# Mutations in a minibinder against the FtsQ POTRA domain

The target was the POTRA domain of cell division protein FtsQ from Koribacter versatilis.

Target sequence: ESSDSIEVGGNEHMSRGEITRVFGGDISRNIFAVPLDERKKQVEELPWVESATVMRILPDRIRVQVTER

Starting binder sequence: GALVPLRGAEAALRDAVRRAARLAGRPDVRVRLRVYLYAEDDDEISDAEFMRRAVALYRKLRRYVDRTGANIIPEAYLNSDGRVDPELRARQ

In silico complex, binder last:
Amino acid sequence: ESSDSIEVGGNEHMSRGEITRVFGGDISRNIFAVPLDERKKQVEELPWVESATVMRILPDRIRVQVTER
Amino acid sequence: GALVPLRGAEAALRDAVRRAARLAGRPDVRVRLRVYLYAEDDDEISDAEFMRRAVALYRKLRRYVDRTGANIIPEAYLNSDGRVDPELRARQ
């Protein structure tokens, strides 16, 4: 329910939860209202993240792909 | 996942659905069909226009899937700026 609308990939050492907490305020929001550029920066601030890509998945999900350090 | 430019997308979507339907015809239960929609470098479209076209193409993709009767879940992936993610392009 809460975080299953967010797909996470590339997290070999990080937990899914560490990444999805960045989107905690976005649960149940219109995916076009989620500020993807801002969320990308927030994910990239996590210690184990080298880079991140954030995408919309029509009709109602978000994809976060990370490259770990 | 198939990279599908907005220009000429219908043929590419039909081809992608055809391929997915062949996979779904096996004992496997369900096929996720992932397409990455993007605007080509020479397209001058706004983010809003990109999103509108992407939604329209997604609706066509769903119709193509429905016509097959196969167990396919269509998903359209959109970068925020409508351009292909360099990481995804490198994988192609």
């Amino acid at each position: 329910e809460s975080s299953d609308s967010i797909e996470v990939g590339g997290n070999e050492h990080m937990s899914r939860g560490e990444i999805t907490r960045v989107f905690g305020g976005d649960i149940s929001r219109n995916i076009f209202a989620v500020p993807l550029d801002e969320r990308k920066k927030q994910v990239e601030e996590l210690p184990w993240v080298e880079s991140a890509t954030v995408m919309r998945i029509l009709p109602d999900r978000i994809r976060v792909q990370v490259t770990e350090r | 996942g198939a990279l599908v430019p907005l220009r000429g997308a219908e043929a590419a979507l039909r081809d992608a659905v055809r391929r997915a339907a062949r996979l779904a015809g096996r004992p496997d239960v369900r096929v996720r069909l992932r397409v990455y929609l993007y605007a080509e470098d020479d397209d001058e479209i706004s983010d809003a226009e990109f999103m509108r076209r992407a939604v329209a193409l997604y609706r066509k993709l769903r119709r193509y899937v429905d016509r097959t009767g196969a167990n396919i879940i269509p998903e359209a992936y959109l970068n925020s700026d409508g351009r292909v993610d360099p990481e995804l392009r490198a994988r192609q």

All structures and outcomes described here were computed, and none was measured experimentally.

## Step 1: Y77M and S80W

The predicted effect of Y77M with S80W was positive, and both were kept. On binder strand 3, Met77 preserved tyrosine's packing against target Met55, Ile57 and Arg63, without its hydrogen bond to Glu7. The pose shifted, and loop residue Trp80 found no stable partner, whereas serine had touched target Leu36 and Asp37. These contacts did not explain the gain.

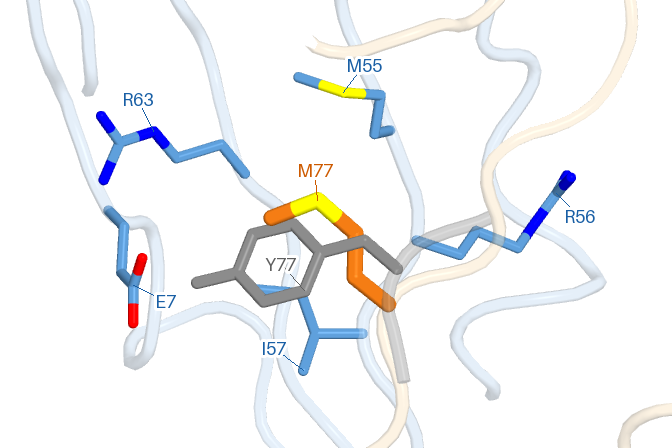
Y77M near target Glu7, Met55, Ile57 and Arg63, with the old side chain gray, the new one orange and target residues blue. Throughout, dashed lines are the polar contacts of just the one model drawn; the text follows the consensus of the predictions, so the two can differ.

## Step 2: R34K and L78V

R34K with L78V lowered predicted affinity. Arg34, on binder strand 2, had formed a salt bridge with target Glu7, while Leu78, on strand 3, had lain against target Arg56 and Leu58. Shorter side chains may have reached these partners poorly, but the variant could not be placed reliably.

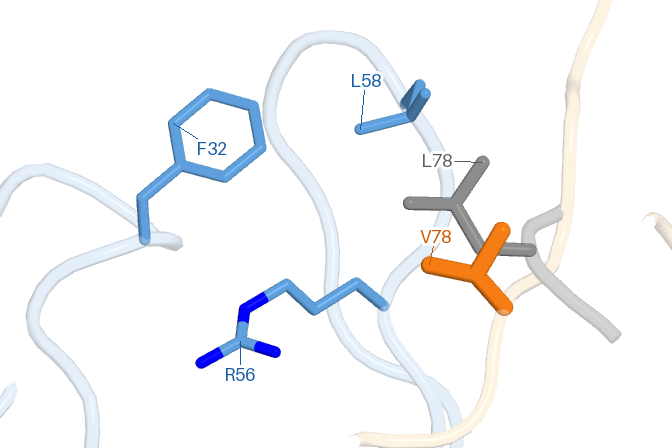
L78V with target Phe32, Arg56 and Leu58.

## Step 3: R32Q and P74M

With R32Q and P74M, the modelled interaction got weaker. Binder Arg32 had sat near the like-charged target Arg61, and Pro74 had only grazed target Leu58 and Pro59. No dependable pose emerged, leaving the cause unclear.

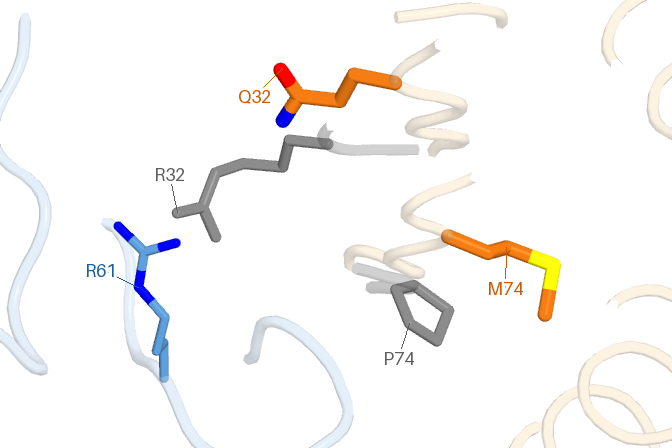
P74M and R32Q with target Arg61.

## Step 4: E75I and D85E

The E75I and D85E variant was expected to be a much weaker binder. Glu75, on binder strand 3, had paired with target Arg61, and loop residue Asp85 had rested on target Met55. Isoleucine cannot form a salt bridge, but the pose was too uncertain to assign a cause.

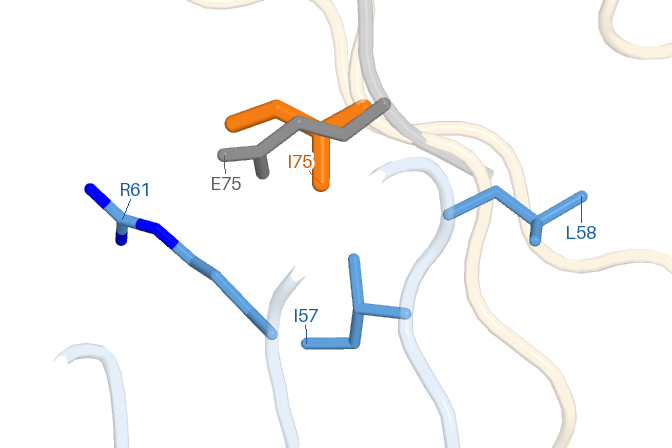
E75I, overlaid on the earlier design's pose, with target Ile57, Leu58 and Arg61.

## Step 5: E75D and L78T

Predicted affinity was lower with E75D and L78T. In a shifted pose, binder Asp75 retained the salt bridge to target Arg61. Thr78 kept the backbone hydrogen bond to target Arg56 but traded Leu58 for Phe32, suggesting that a small polar residue covered this nonpolar patch less well.

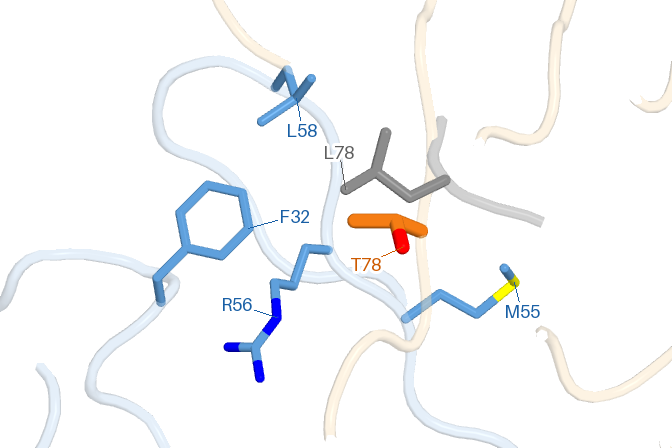
L78T with target Phe32, Met55, Arg56 and Leu58.

## Step 6: L78E and P86Y

L78E with P86Y had a negative predicted effect. As the pose moved, binder Glu78 gained a salt bridge to target Arg56 but left Leu58, and Tyr86, in helix 3, lost proline's contact with target Gln65. The charge pair apparently did not repay the lost packing.

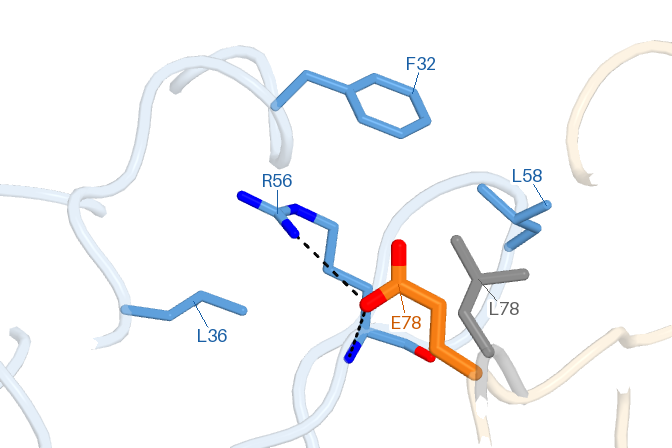
L78E with target Phe32, Leu36, Arg56 and Leu58.

## Step 7: E75R and A76P

E75R and A76P weakened the modelled interaction. Binder Pro76 maintained alanine's packing and backbone bond with target Leu58. In an altered pose, Arg75 paired with target Glu7 but approached the positive Arg63, while binder Arg34 lost its own bridge to Glu7. The two binder arginines may have competed for one partner.

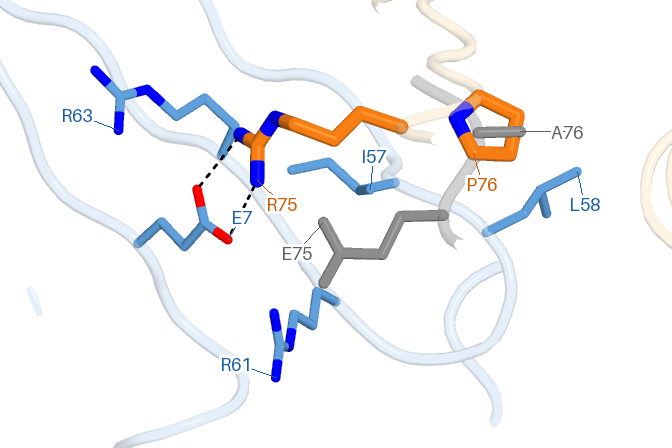
E75R and A76P with target Glu7, Ile57, Leu58, Arg61 and Arg63.

## Step 8: E75Q and G82R

Predicted affinity was much higher with E75Q and G82R, giving a new best design so far. Binder Gln75 stayed on target Ile57, shedding both the Arg61 salt bridge and the like-charge approach to Glu7. Loop position 82 had no persistent contact before or after.

The pose shifted: binder Tyr36 and Asn79 met target Met55, Asn79 hydrogen-bonded to Thr53, and binder Arg32 and Arg34 no longer crowded target Arg61. A neutral polar residue plausibly suited this surface of mixed charge, although neither mutation was tested alone.

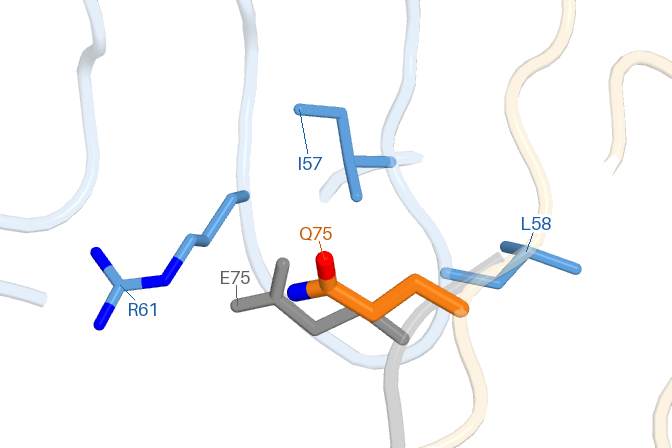
E75Q with target Ile57, Leu58 and Arg61.

## Step 9: M51D and E87T

M51D with E87T was expected to bind more weakly. In binder helix 2, Asp51 still touched target Phe32 but lost methionine's reach to Arg56. Thr87 gave up only marginal contacts. Binder Asn79 and Trp80 also lost hydrogen bonds to target Thr53 and Val54. A carboxylate probably suited the aromatic Phe32 poorly.

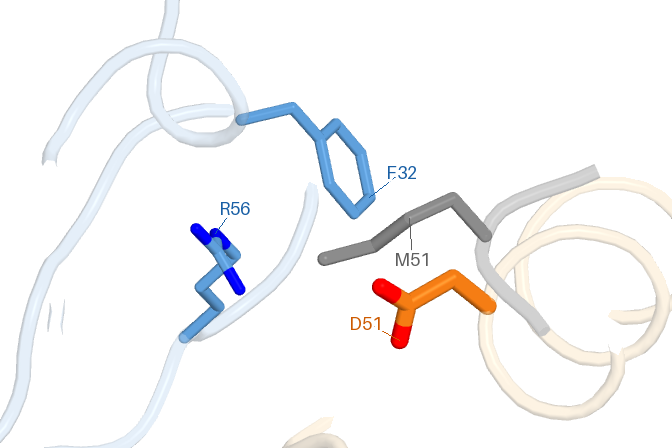
M51D with target Phe32 and Arg56.

## Step 10: V55A and E87A

The modelled interaction got stronger with V55A and E87A, and both were carried forward. Ala55, in binder helix 2, touched target Phe32 as valine had. Ala87, in helix 3, dropped faint contacts with target Ser51 and Thr67, and binder Met51 left Arg56. No added contact explained the gain, though alanine's preference for helices may have helped.

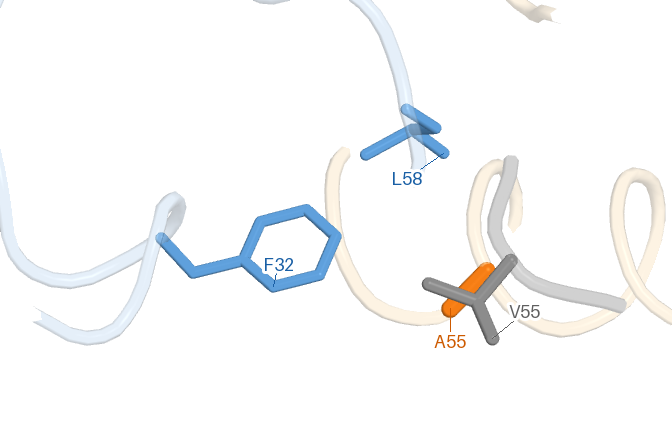
V55A with target Phe32 and Leu58.

## Step 11: Q75R and N79M

The predicted effect of Q75R with N79M was strongly negative. Binder Arg75 bridged to target Glu7 but pressed against the like-charged Arg61. Met79, on strand 3, lost the hydrogen bond to target Thr53 and only brushed Met55. Binder Trp80 disengaged from target Leu36, Asp37 and Val54, so both repulsion and lost anchoring could have contributed.

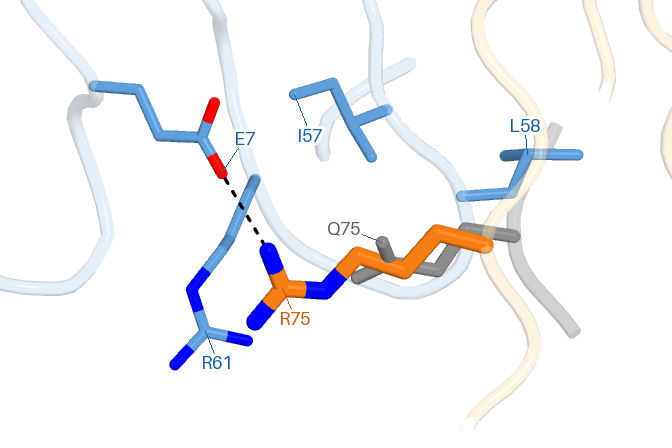
Q75R with target Glu7, Ile57, Leu58 and Arg61.

## Step 12: Y58F and N79V

Y58F and N79V made predicted affinity much lower. In binder helix 2, Phe58 covered target Leu58 and Pro59 as tyrosine had. Val79 lost the bond to target Thr53, and neighbouring Trp80 left Leu36 and Asp37. This pointed toward a role for asparagine's amide, without clearing Y58F.

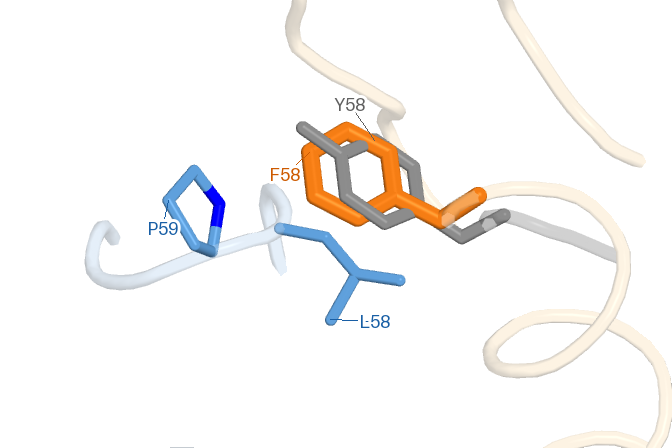
Y58F with target Leu58 and Pro59.

## Step 13: A54L and Y58W

A much weaker binder was expected from A54L with Y58W. Binder Leu54 filled in against target Phe32 and Leu58, where alanine had hardly reached, and Trp58 kept tyrosine's partners. However, binder Ala55, Asn79 and Trp80 lost target Phe32, Thr53 and Leu36, respectively. Extra bulk on helix 2 may have disturbed the wider fit.

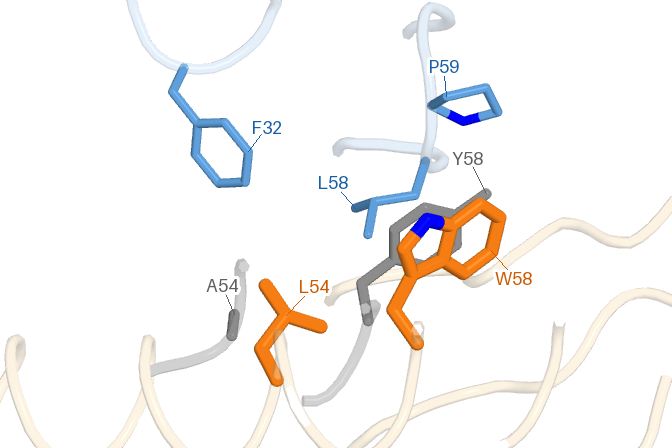
Y58W and A54L with target Phe32, Leu58 and Pro59.

## Step 14: L78P and W80F

The modelled interaction became much weaker with L78P and W80F. Binder Pro78 still touched target Leu58 but lost the packing and backbone bond with Arg56, consistent with proline lacking an amide hydrogen. The pose shifted, and Phe80 retained none of tryptophan's contacts with target Leu36, Asp37, Lys40 and Val54.

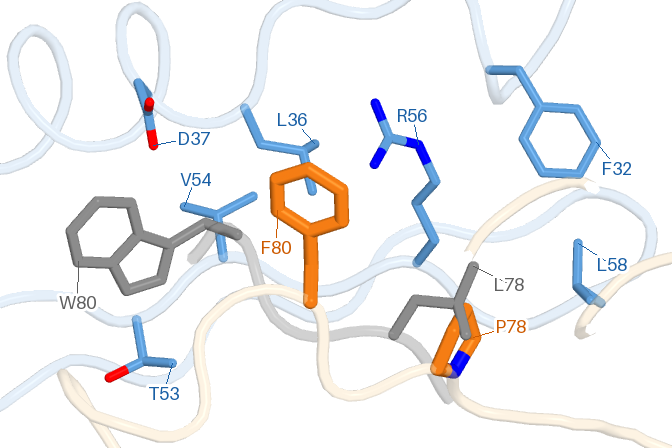
L78P and W80F with target Phe32, Leu36, Asp37, Val54, Arg56 and Leu58.

## Step 15: L78Y and W80F

L78Y with W80F had a large negative predicted effect. Binder Tyr78 preserved leucine's contacts and added a hydrogen bond to target Arg56. Phe80 lay against target Leu36, Asp37 and Lys40 but lost the backbone bond to Val54. That loss may have mattered, although the contacts hardly explained so large a decline.

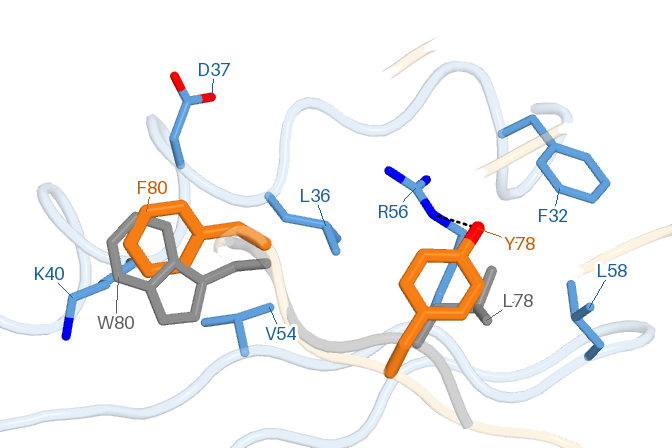
L78Y and W80F with target Leu36, Asp37, Lys40, Val54, Arg56 and Leu58.

## Step 16: N79T and W80I

Predicted affinity was much lower with N79T and W80I. Binder Thr79, though polar, did not reproduce the bond to target Thr53. Ile80 touched target Leu36, Lys40 and Val54 but lost Asp37 and the Val54 backbone bond. Both side chains may have been too small for these sites.

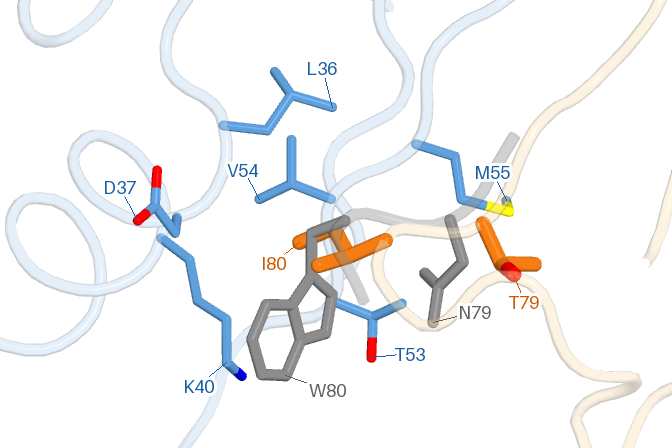
N79T and W80I with target Leu36, Asp37, Lys40, Thr53, Val54 and Met55.

## The final design

The best design overall came from step 10 and carried V55A, E75Q, Y77M, S80W, G82R and E87A. Its interface was modelled with confidence, and its predicted affinity was much higher than that of the starting design.

Final binder sequence: GALVPLRGAEAALRDAVRRAARLAGRPDVRVRLRVYLYAEDDDEISDAEFMRRAAALYRKLRRYVDRTGANIIPQAMLNWDRRVDPALRARQ

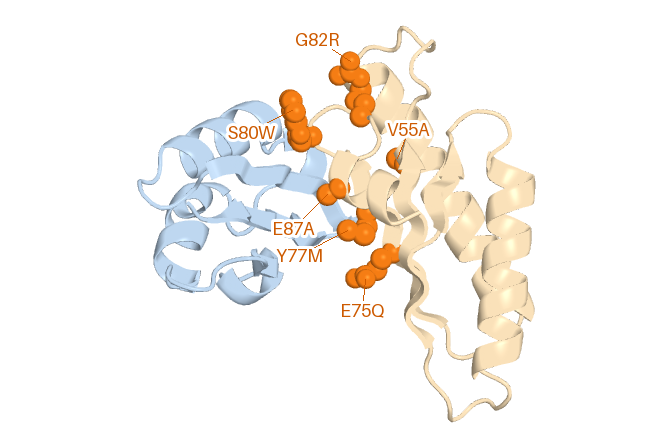
The final complex, with the target pale blue, the binder pale orange and side chains that differ from the start as orange spheres.

## What the target wants from a binder

The predictions favored pairing binder strand 3 and the following loop with a target strand, through backbone bonds from Ala76, Leu78 and Trp80 to target Leu58, Arg56 and Val54. Along this stretch they favored neutral Gln75 on target Ile57, nonpolar Met77 over Met55 and Ile57, Leu78 against Arg56 and Leu58, the Asn79 amide at Thr53, and a large Trp80 ring against Leu36, Asp37 and Lys40.

On binder helix 2, nonpolar Met51 and small Ala55 met target Phe32, while Tyr58 covered Leu58 and Pro59. On strand 2, Arg34 paired with target Glu7 and Tyr36 rested on Met55.

The predictions argued against charge at binder position 75, an acid at 51, extra bulk at 54 and 58, and the tested replacements of Leu78, Asn79 and Trp80. Because every step combined two mutations, these preferences remained inferences about individual positions.